The starting design was a 78-residue minibinder with three helices, and it had no reliably defined position on its target, the Ras-associating domain of mouse growth factor receptor-bound protein 14. All structures and binding effects described here were predicted by computation, not measured in experiments.

Target sequence: KKQVIKVYSEDETSRALEVPSDITARDVCQLLILKNHYVDDNSWTLFEHLSHIGLERTVEDHELPTEVLSHWGVEEDNKLYLRKNYA

Starting binder sequence: QVARLDIYGKKDKDSEEFFARAEDIIKKEPASADERKEGIASLKYFLRKVLGLKKPISDEEADRLLKRIEFLLRRRSQ

Backbone model:
Amino acid sequence: KKQVIKVYSEDETSRALEVPSDITARDVCQLLILKNHYVDDNSWTLFEHLSHIGLERTVEDHELPTEVLSHWGVEEDNKLYLRKNYA
Amino acid sequence: QVARLDIYGKKDKDSEEFFARAEDIIKKEPASADERKEGIASLKYFLRKVLGLKKPISDEEADRLLKRIEFLLRRRSQ
């Protein structure tokens, strides 16, 4: 079963991805690295941005982005971002 | 202007306290609107004063945030 998710970049451009509903956040990062021709390293990470309240958090590699989206409320301006997370 | 939370709270003391306060509210399982409203007010205070959230949020927004945190805390315990 597939689902469409939208992921943003730092420049606020976005990509819509048709993905299996059980795709992991790490796998989504790998797809976007490939599609965007980025240098592949472990620092690329998804961030959940709760724009309507001004909070964000990292999405861990094992999480399912489709499950994350399922908790977003209607009218909430929430986004997933792909960013480097330098440790 | 975005406050950042670490979902597992292990490397950020403010995140750790935020989730502890949220967990306390959830664990009490407030049965009445008055009890939940008190928890929401406490959470809104923490967001503003400790995490530096500059925009006020509505009770409805805070309630949705609390429900999302409940989901995240269940996943964290696994």
């Amino acid at each position: 079963k597939k689902q469409v998710i939208k992921v943003y970049s730092e420049d606020e451009t976005s990509r819509a991805l048709e993905v299996p509903s059980d795709i992991t956040a790490r796998d989504v990062c790998q797809l976007l690295i490939l599609k965007n021709h980025y240098v592949d390293d472990n620092s690329w990470t998804l961030f959940e941005h709760l724009s309507h309240i001004g909070l964000e958090r990292t999405v861990e590699d094992h999480e399912l982005p489709t499950e994350v989206l399922s908790h977003w409320g209607v009218e909430e301006d929430n986004k997933l971002y792909l960013r480097k997370n330098y440790a | 202007q975005v406050a950042r939370l670490d979902i597992y709270g292990k490397k950020d003391k403010d995140s750790e306290e935020f989730f502890a306060r949220a967990e306390d509210i959830i664990k009490k399982e407030p049965a009445s609107a008055d009890e939940r409203k008190e928890g929401i007010a406490s959470l809104k205070y923490f967001l503003r004063k400790v995490l530096g959230l500059k925009k006020p949020i509505s009770d409805e927004e805070a309630d949705r945030l609390l429900k999302r945190i409940e989901f995240l805390l269940r996943r964290r315990s696994q």

Each trial introduced mutations into the best binder so far, called the reference, and was judged against it.

Trial 1 changed valine 2 to threonine and lysine 13 to proline, and was predicted to be neutral. The first site lay in the N-terminal loop and the second in helix 1. Neither design could be placed on the target with confidence, leaving no contacts to compare, and the starting design remained the reference.

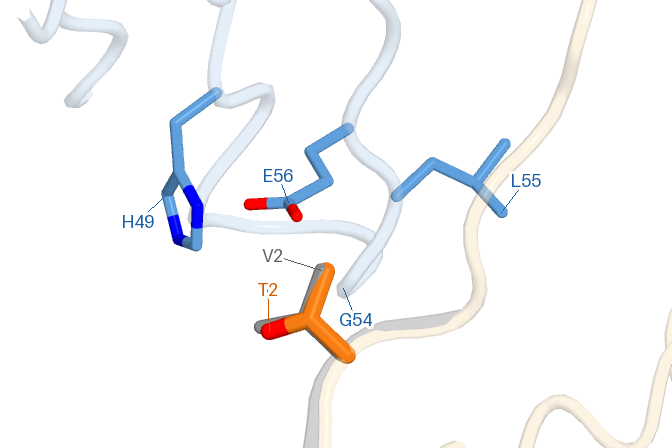
Valine 2 to threonine, with the old side chain gray, the new one orange, and target His49, Gly54, Leu55 and Glu56 blue. Dashes in these pictures mark polar contacts in a single prediction; the text goes by what most predictions agree on, which may be fewer bonds.

Trial 2, lysine 49 to asparagine with arginine 68 to histidine, was predicted to improve binding and became the reference. The binder now took a defined position. His68, in helix 3, hydrogen-bonded to target Glu48 and rested against target Leu50, while Asn49, in helix 2, made no lasting contact. A compact ring able to form hydrogen bonds may have suited this partly polar, partly hydrophobic surface better than a long, flexible arginine, although neither mutation was tested alone.

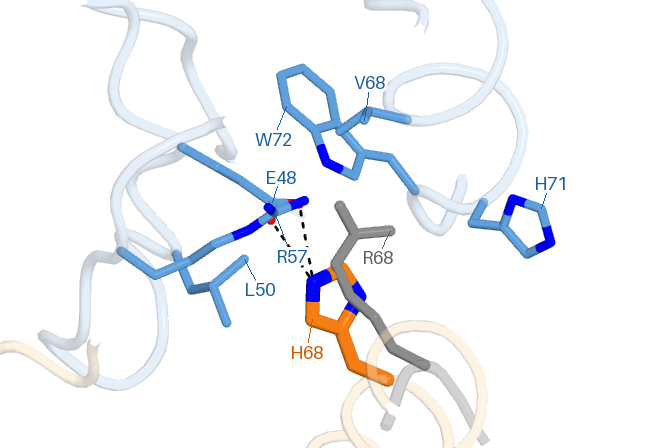
Arginine 68 to histidine among target Glu48, Leu50, Arg57, Val68, His71 and Trp72.

Trial 3 combined isoleucine 57 to valine, arginine 64 to lysine and arginine 75 to asparagine. The set was predicted to be neutral and was not kept. The shorter loop residue Val57 only grazed target Ile53. In helix 3, Lys64 preserved the salt bridge to target Glu76, while Asn75 exchanged a salt bridge to target Glu67 for hydrogen bonds with target His62 and Glu63. Gains and losses may have roughly cancelled.

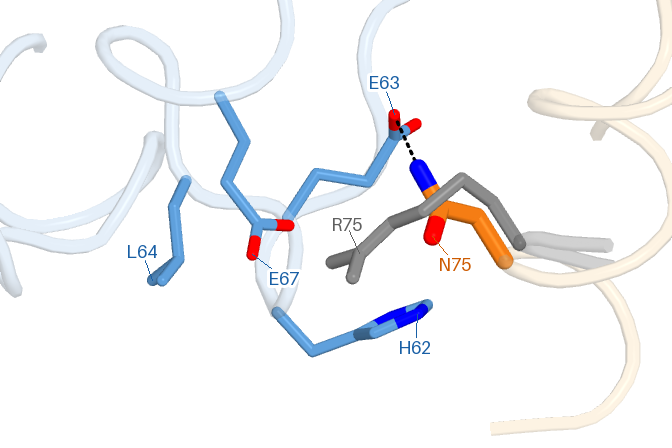
Arginine 75 to asparagine near target His62, Glu63, Leu64 and Glu67.

In trial 4, leucine 5 to tryptophan was predicted to impair binding and was discarded. Leu5, in the N-terminal loop, had shared a backbone hydrogen bond with Glu56 in a target strand, whereas the mutant had no dependable placement. Backbone pairing requires two chains to approach closely, and the bulky indole may have prevented this.

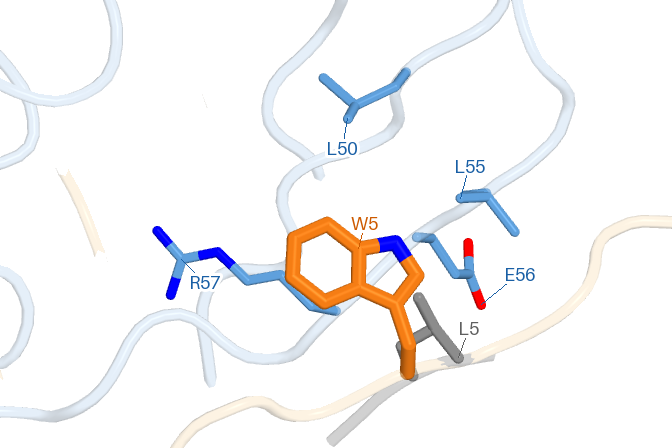
Leucine 5 to tryptophan beside target Leu50, Leu55, Glu56 and Arg57.

Trial 5 changed leucine 5 to arginine, leucine 65 to isoleucine and phenylalanine 71 to serine, and was predicted to destabilize the complex. In helix 3 of the reference, Leu65 lay against target Ile53 and Leu55, and Phe71 against target Glu67, Val68 and His71. The mutant's position was uncertain. A charge in the backbone-paired loop, a β-branched residue in the helix or the loss of the aromatic ring could each have contributed. None was retained.

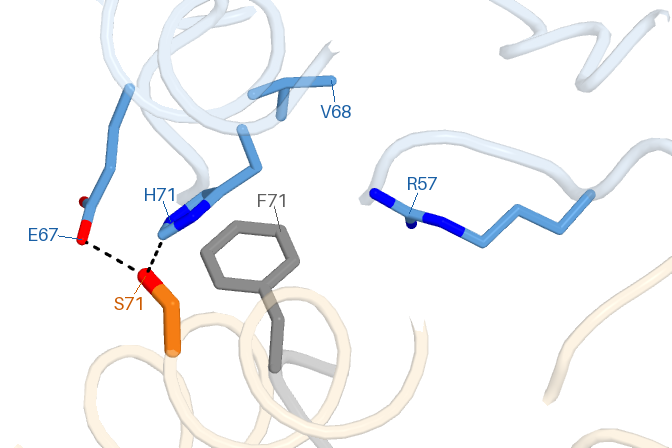
Phenylalanine 71 to serine with target Arg57, Glu67, Val68 and His71.

Alanine 3 to serine, in trial 6, was predicted to be deleterious, and the reference stood. The backbone of loop residue Ala3 had hydrogen-bonded to those of target Gly54 and Glu56, but with serine no clear binding mode emerged. Serine can make the same backbone bonds, so the cost may have come from placing a hydroxyl where it lacked a partner.

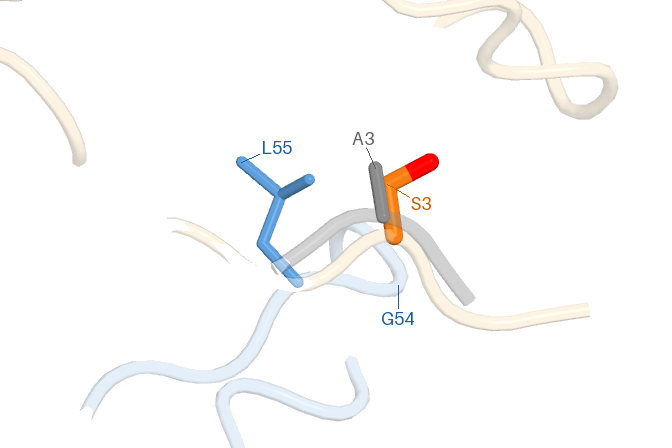
Alanine 3 to serine next to target Gly54 and Leu55.

Trial 7 introduced tyrosine 8 to glycine, glutamate 61 to aspartate and arginine 64 to lysine, with little predicted effect on binding. Loop residue Tyr8 had leaned on target Glu60, whereas glycine only brushed it and target Thr58. In helix 3, Asp61 packed more closely against target His52, and Lys64 maintained the salt bridge to target Glu76. New contacts, including binder Ile7 against target Arg57, perhaps offset the missing ring. The reference was unchanged.

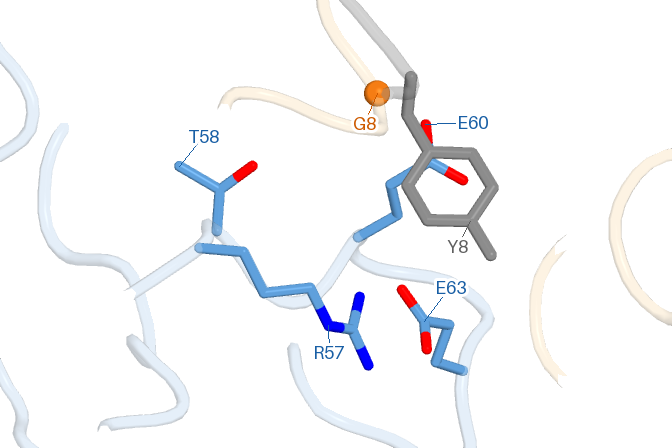
Tyrosine 8 to glycine near target Arg57, Thr58, Glu60 and Glu63.

Trial 8 changed valine 2 to proline, lysine 10 to methionine and histidine 68 to tyrosine. It was inferior by the score and was dropped. Val2 had nestled against target His49, Gly54, Leu55 and Glu56, and His68 had bonded to target Glu48, while Lys10 had no regular partner. The mutant could not be positioned reliably. Proline may have distorted the paired loop, or tyrosine may have been too large for the histidine site.

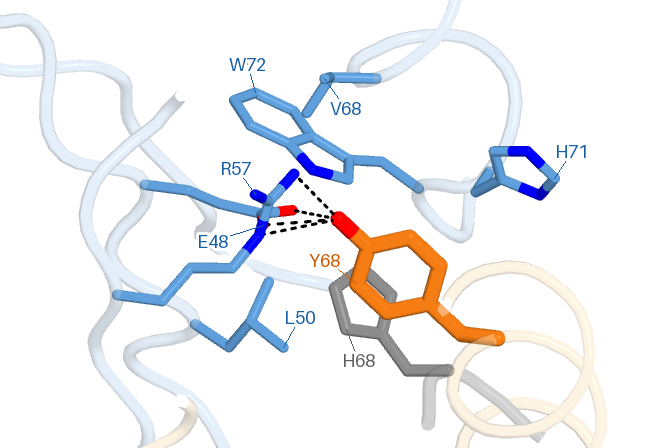
Histidine 68 to tyrosine among target Glu48, Leu50, Arg57, Val68, His71 and Trp72.

Trial 9 tested lysine 10 to methionine alone, which was predicted to be slightly beneficial and was adopted. Neither side chain at this loop position engaged the target consistently, so the effect appeared indirect. Among other shifts, binder His68 moved its packing from target Leu50 to target His71. The result suggested that the penalty in trial 8 had come from Pro2, Tyr68 or both.

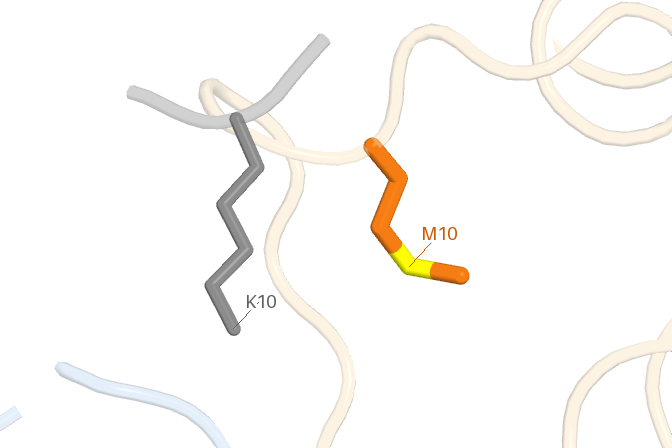
Lysine 10 to methionine, with the old binder overlaid on the new pose and no target residue close enough to draw.

In trial 10, lysine 37 to arginine, proline 56 to glutamate and glutamate 61 to aspartate were together predicted to stabilize the complex, and all were carried forward. Position 37 in helix 2 and position 56 in a loop had no persistent target contacts before or after. Asp61 touched target His52 more lightly than glutamate had, while binder Arg75 gained packing against target Glu67. These small changes did not explain the gain.

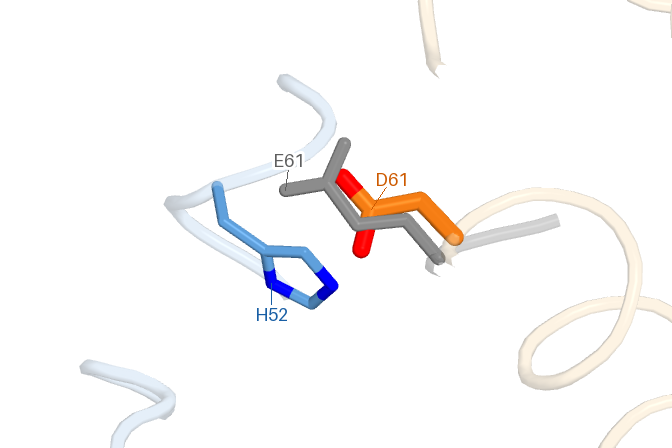
Glutamate 61 to aspartate beside target His52.

Trial 11 paired alanine 3 to phenylalanine with phenylalanine 71 to asparagine, and was predicted to impair binding severely. Ala3 had paired with the target backbone at Gly54 and Glu56, and Phe71 had covered target Glu67 and His71. The mutant lacked a credible placement and was rejected. Crowding at the strand and lost packing at the helix were both plausible causes.

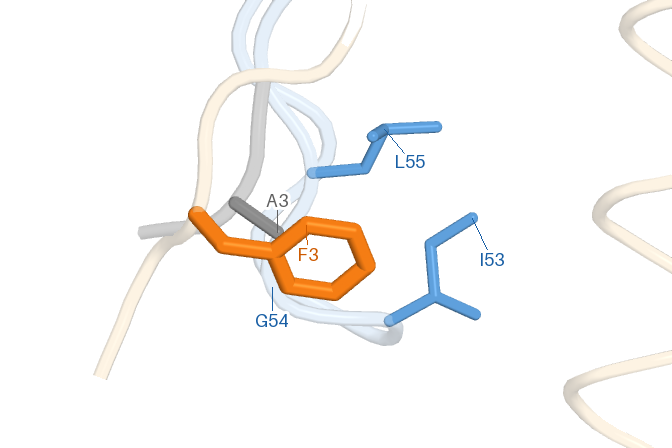
Alanine 3 to phenylalanine with target Ile53, Gly54 and Leu55.

Trial 12 comprised tyrosine 8 to glycine, phenylalanine 18 to glutamate and leucine 53 to valine. It was predicted to be strongly deleterious and was set aside. Tyr8 had contacted target Glu60 and hydrogen-bonded to target His62, and loop residue Leu53 had met target Gly54; afterward the binding mode was unresolved. Phe18, in helix 1, had no steady target partner, but a charge there might have disturbed the binder's fold. Gly8 had been tolerated in trial 7, in a different background, so the loss could not simply be assigned to it.

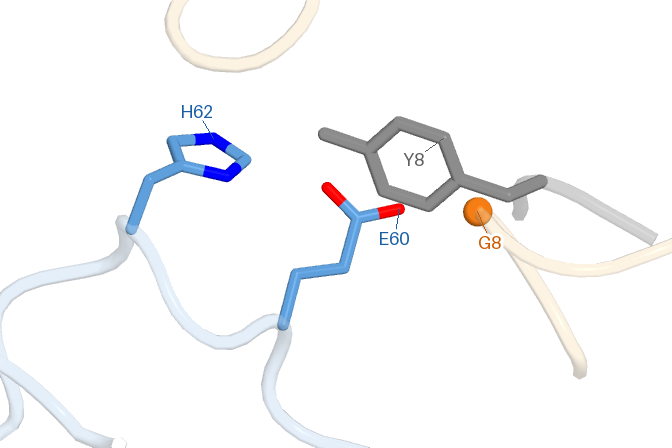
Tyrosine 8 to glycine near target Glu60 and His62.

Trial 13 isolated phenylalanine 71 to asparagine, which was predicted to destabilize the complex greatly and was not kept. The ring's packing on target Glu67 and His71 vanished, and asparagine found no lasting partner. Distant contacts also shifted: binder Tyr8 lost its hydrogen bond to target His62, and binder Leu5 left target Leu55 for target Arg57 and Thr58. The broad nonpolar ring apparently helped hold the whole binder in register, which a small amide could not do.

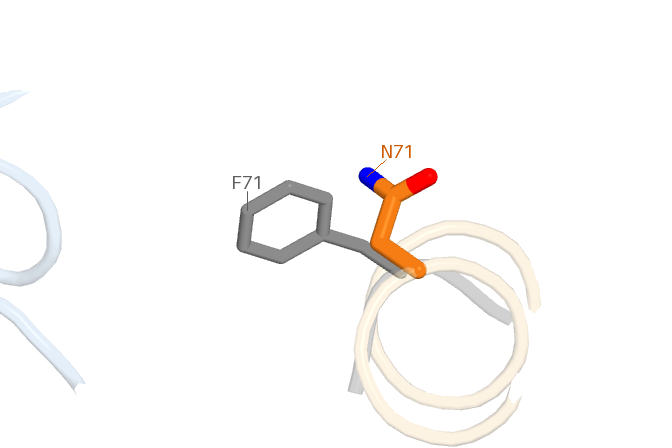
Phenylalanine 71 to asparagine, with the old binder overlaid on the new pose and no target residue close enough to draw.

Trial 14 changed glycine 9 to proline, aspartate 14 to glutamate and serine 77 to alanine. The variant was inferior by the score, leaving the reference in place. None of these sites, in the N-terminal loop, helix 1 and helix 3 respectively, held a target contact before or after. Binder Asp6 gained hydrogen bonds to target Thr58, but binder Tyr8 lost its bond to target His62 and binder Ile57 left target Ile53. Proline may have restricted the loop beside Tyr8, though it was not tested alone.

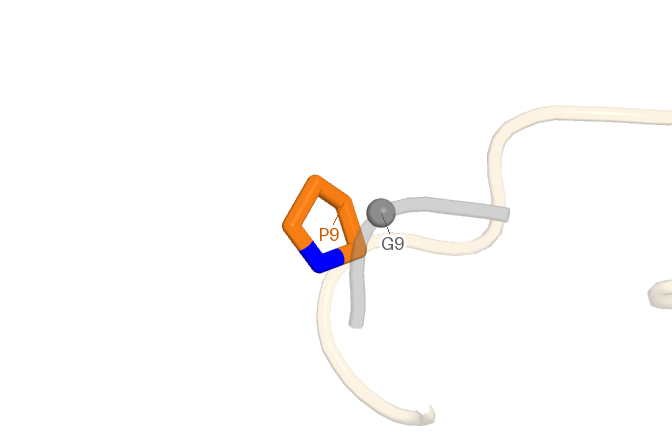
Glycine 9 to proline, with no target residue near enough to show.

In trial 15, glutamate 16 to aspartate, isoleucine 25 to leucine and serine 42 to leucine were predicted to improve binding, giving a new reference. Positions 16 and 25 in helix 1 and position 42 in helix 2 had no sustained target contact in either design. Elsewhere, binder Tyr8 gained packing on target Glu63, and binder Arg64 settled against target Trp72 while switching its salt bridge from target Glu76 to Asp77. Leucine favors helices more than serine or isoleucine does, so a firmer scaffold was one possible explanation.

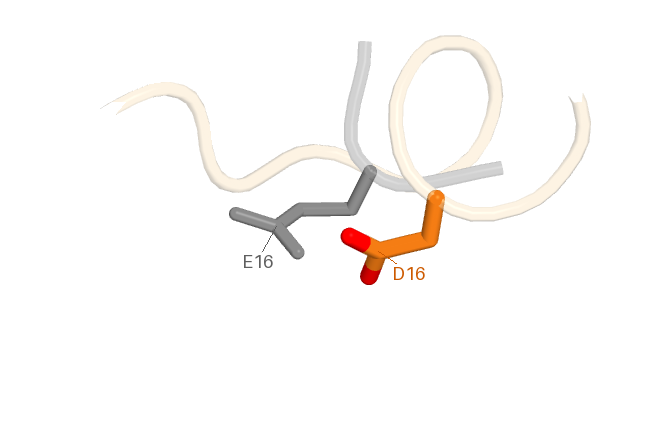
Glutamate 16 to aspartate, with no target residue within drawing range.

Trial 16, aspartate 14 to glutamate with aspartate 34 to glutamate, was slightly superior by the score and was accepted. These mutations, in helices 1 and 2, lengthened acidic side chains that made no stable target contact in either form. Binder His68 gained packing on target Val68, and binder Arg64 lost its salt bridge to target Asp77. The contacts offered no clear reason for the small gain.

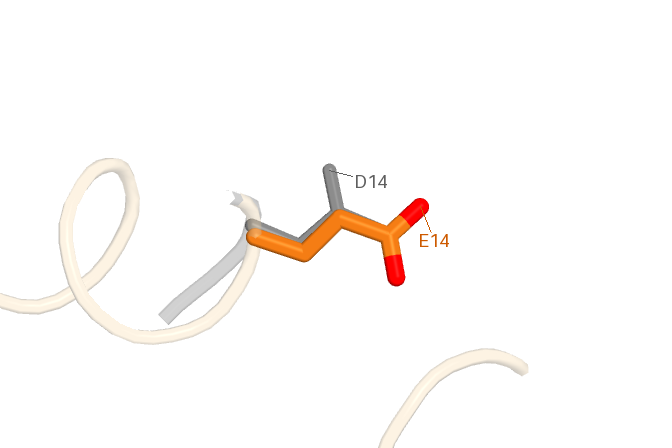
Aspartate 14 to glutamate, with no target residue near enough to show.

The design from trial 16 was the best overall. It was predicted to bind far better than the start, although its modelled interface was only moderately confident. It carried Met10, Glu14, Asp16, Leu25, Glu34, Arg37, Leu42, Asn49, Glu56, Asp61 and His68.

Final binder sequence: QVARLDIYGMKDKESDEFFARAEDLIKKEPASAEERREGIALLKYFLRNVLGLKKEISDEDADRLLKHIEFLLRRRSQ

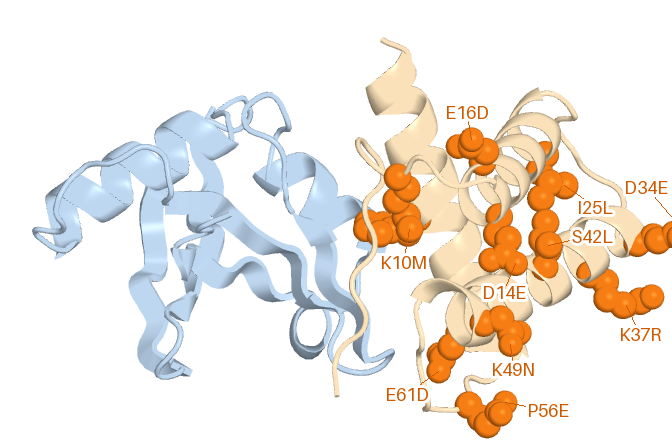
The whole final complex, with the target pale blue, the binder pale orange and side chains that differ from the start as orange spheres.

The predictions favored a binder that engaged this target mainly through two elements. The first was an N-terminal segment laid along target Gly54 to Thr58, with Val2 supplying nonpolar packing, a small alanine at position 3 and leucine at position 5 pairing through their backbones, and Tyr8 reaching target His62. The second was helix 3, with hydrophobic Leu65 against target Leu55 and Trp72, a compact histidine at position 68 hydrogen-bonding to target Glu48 and His71, and an aromatic ring at position 71 over target Glu67 and His71. Binder positions 57, 61, 64 and 75 appeared more tolerant, and several gains accompanied mutations outside the interface.

The predictions argued most directly against asparagine at binder position 71, serine at position 3 and tryptophan at position 5. Proline in the N-terminal loop, phenylalanine at position 3, charged residues at positions 5 and 18, and tyrosine at position 68 were also disfavored, but were tested only in combination with other mutations.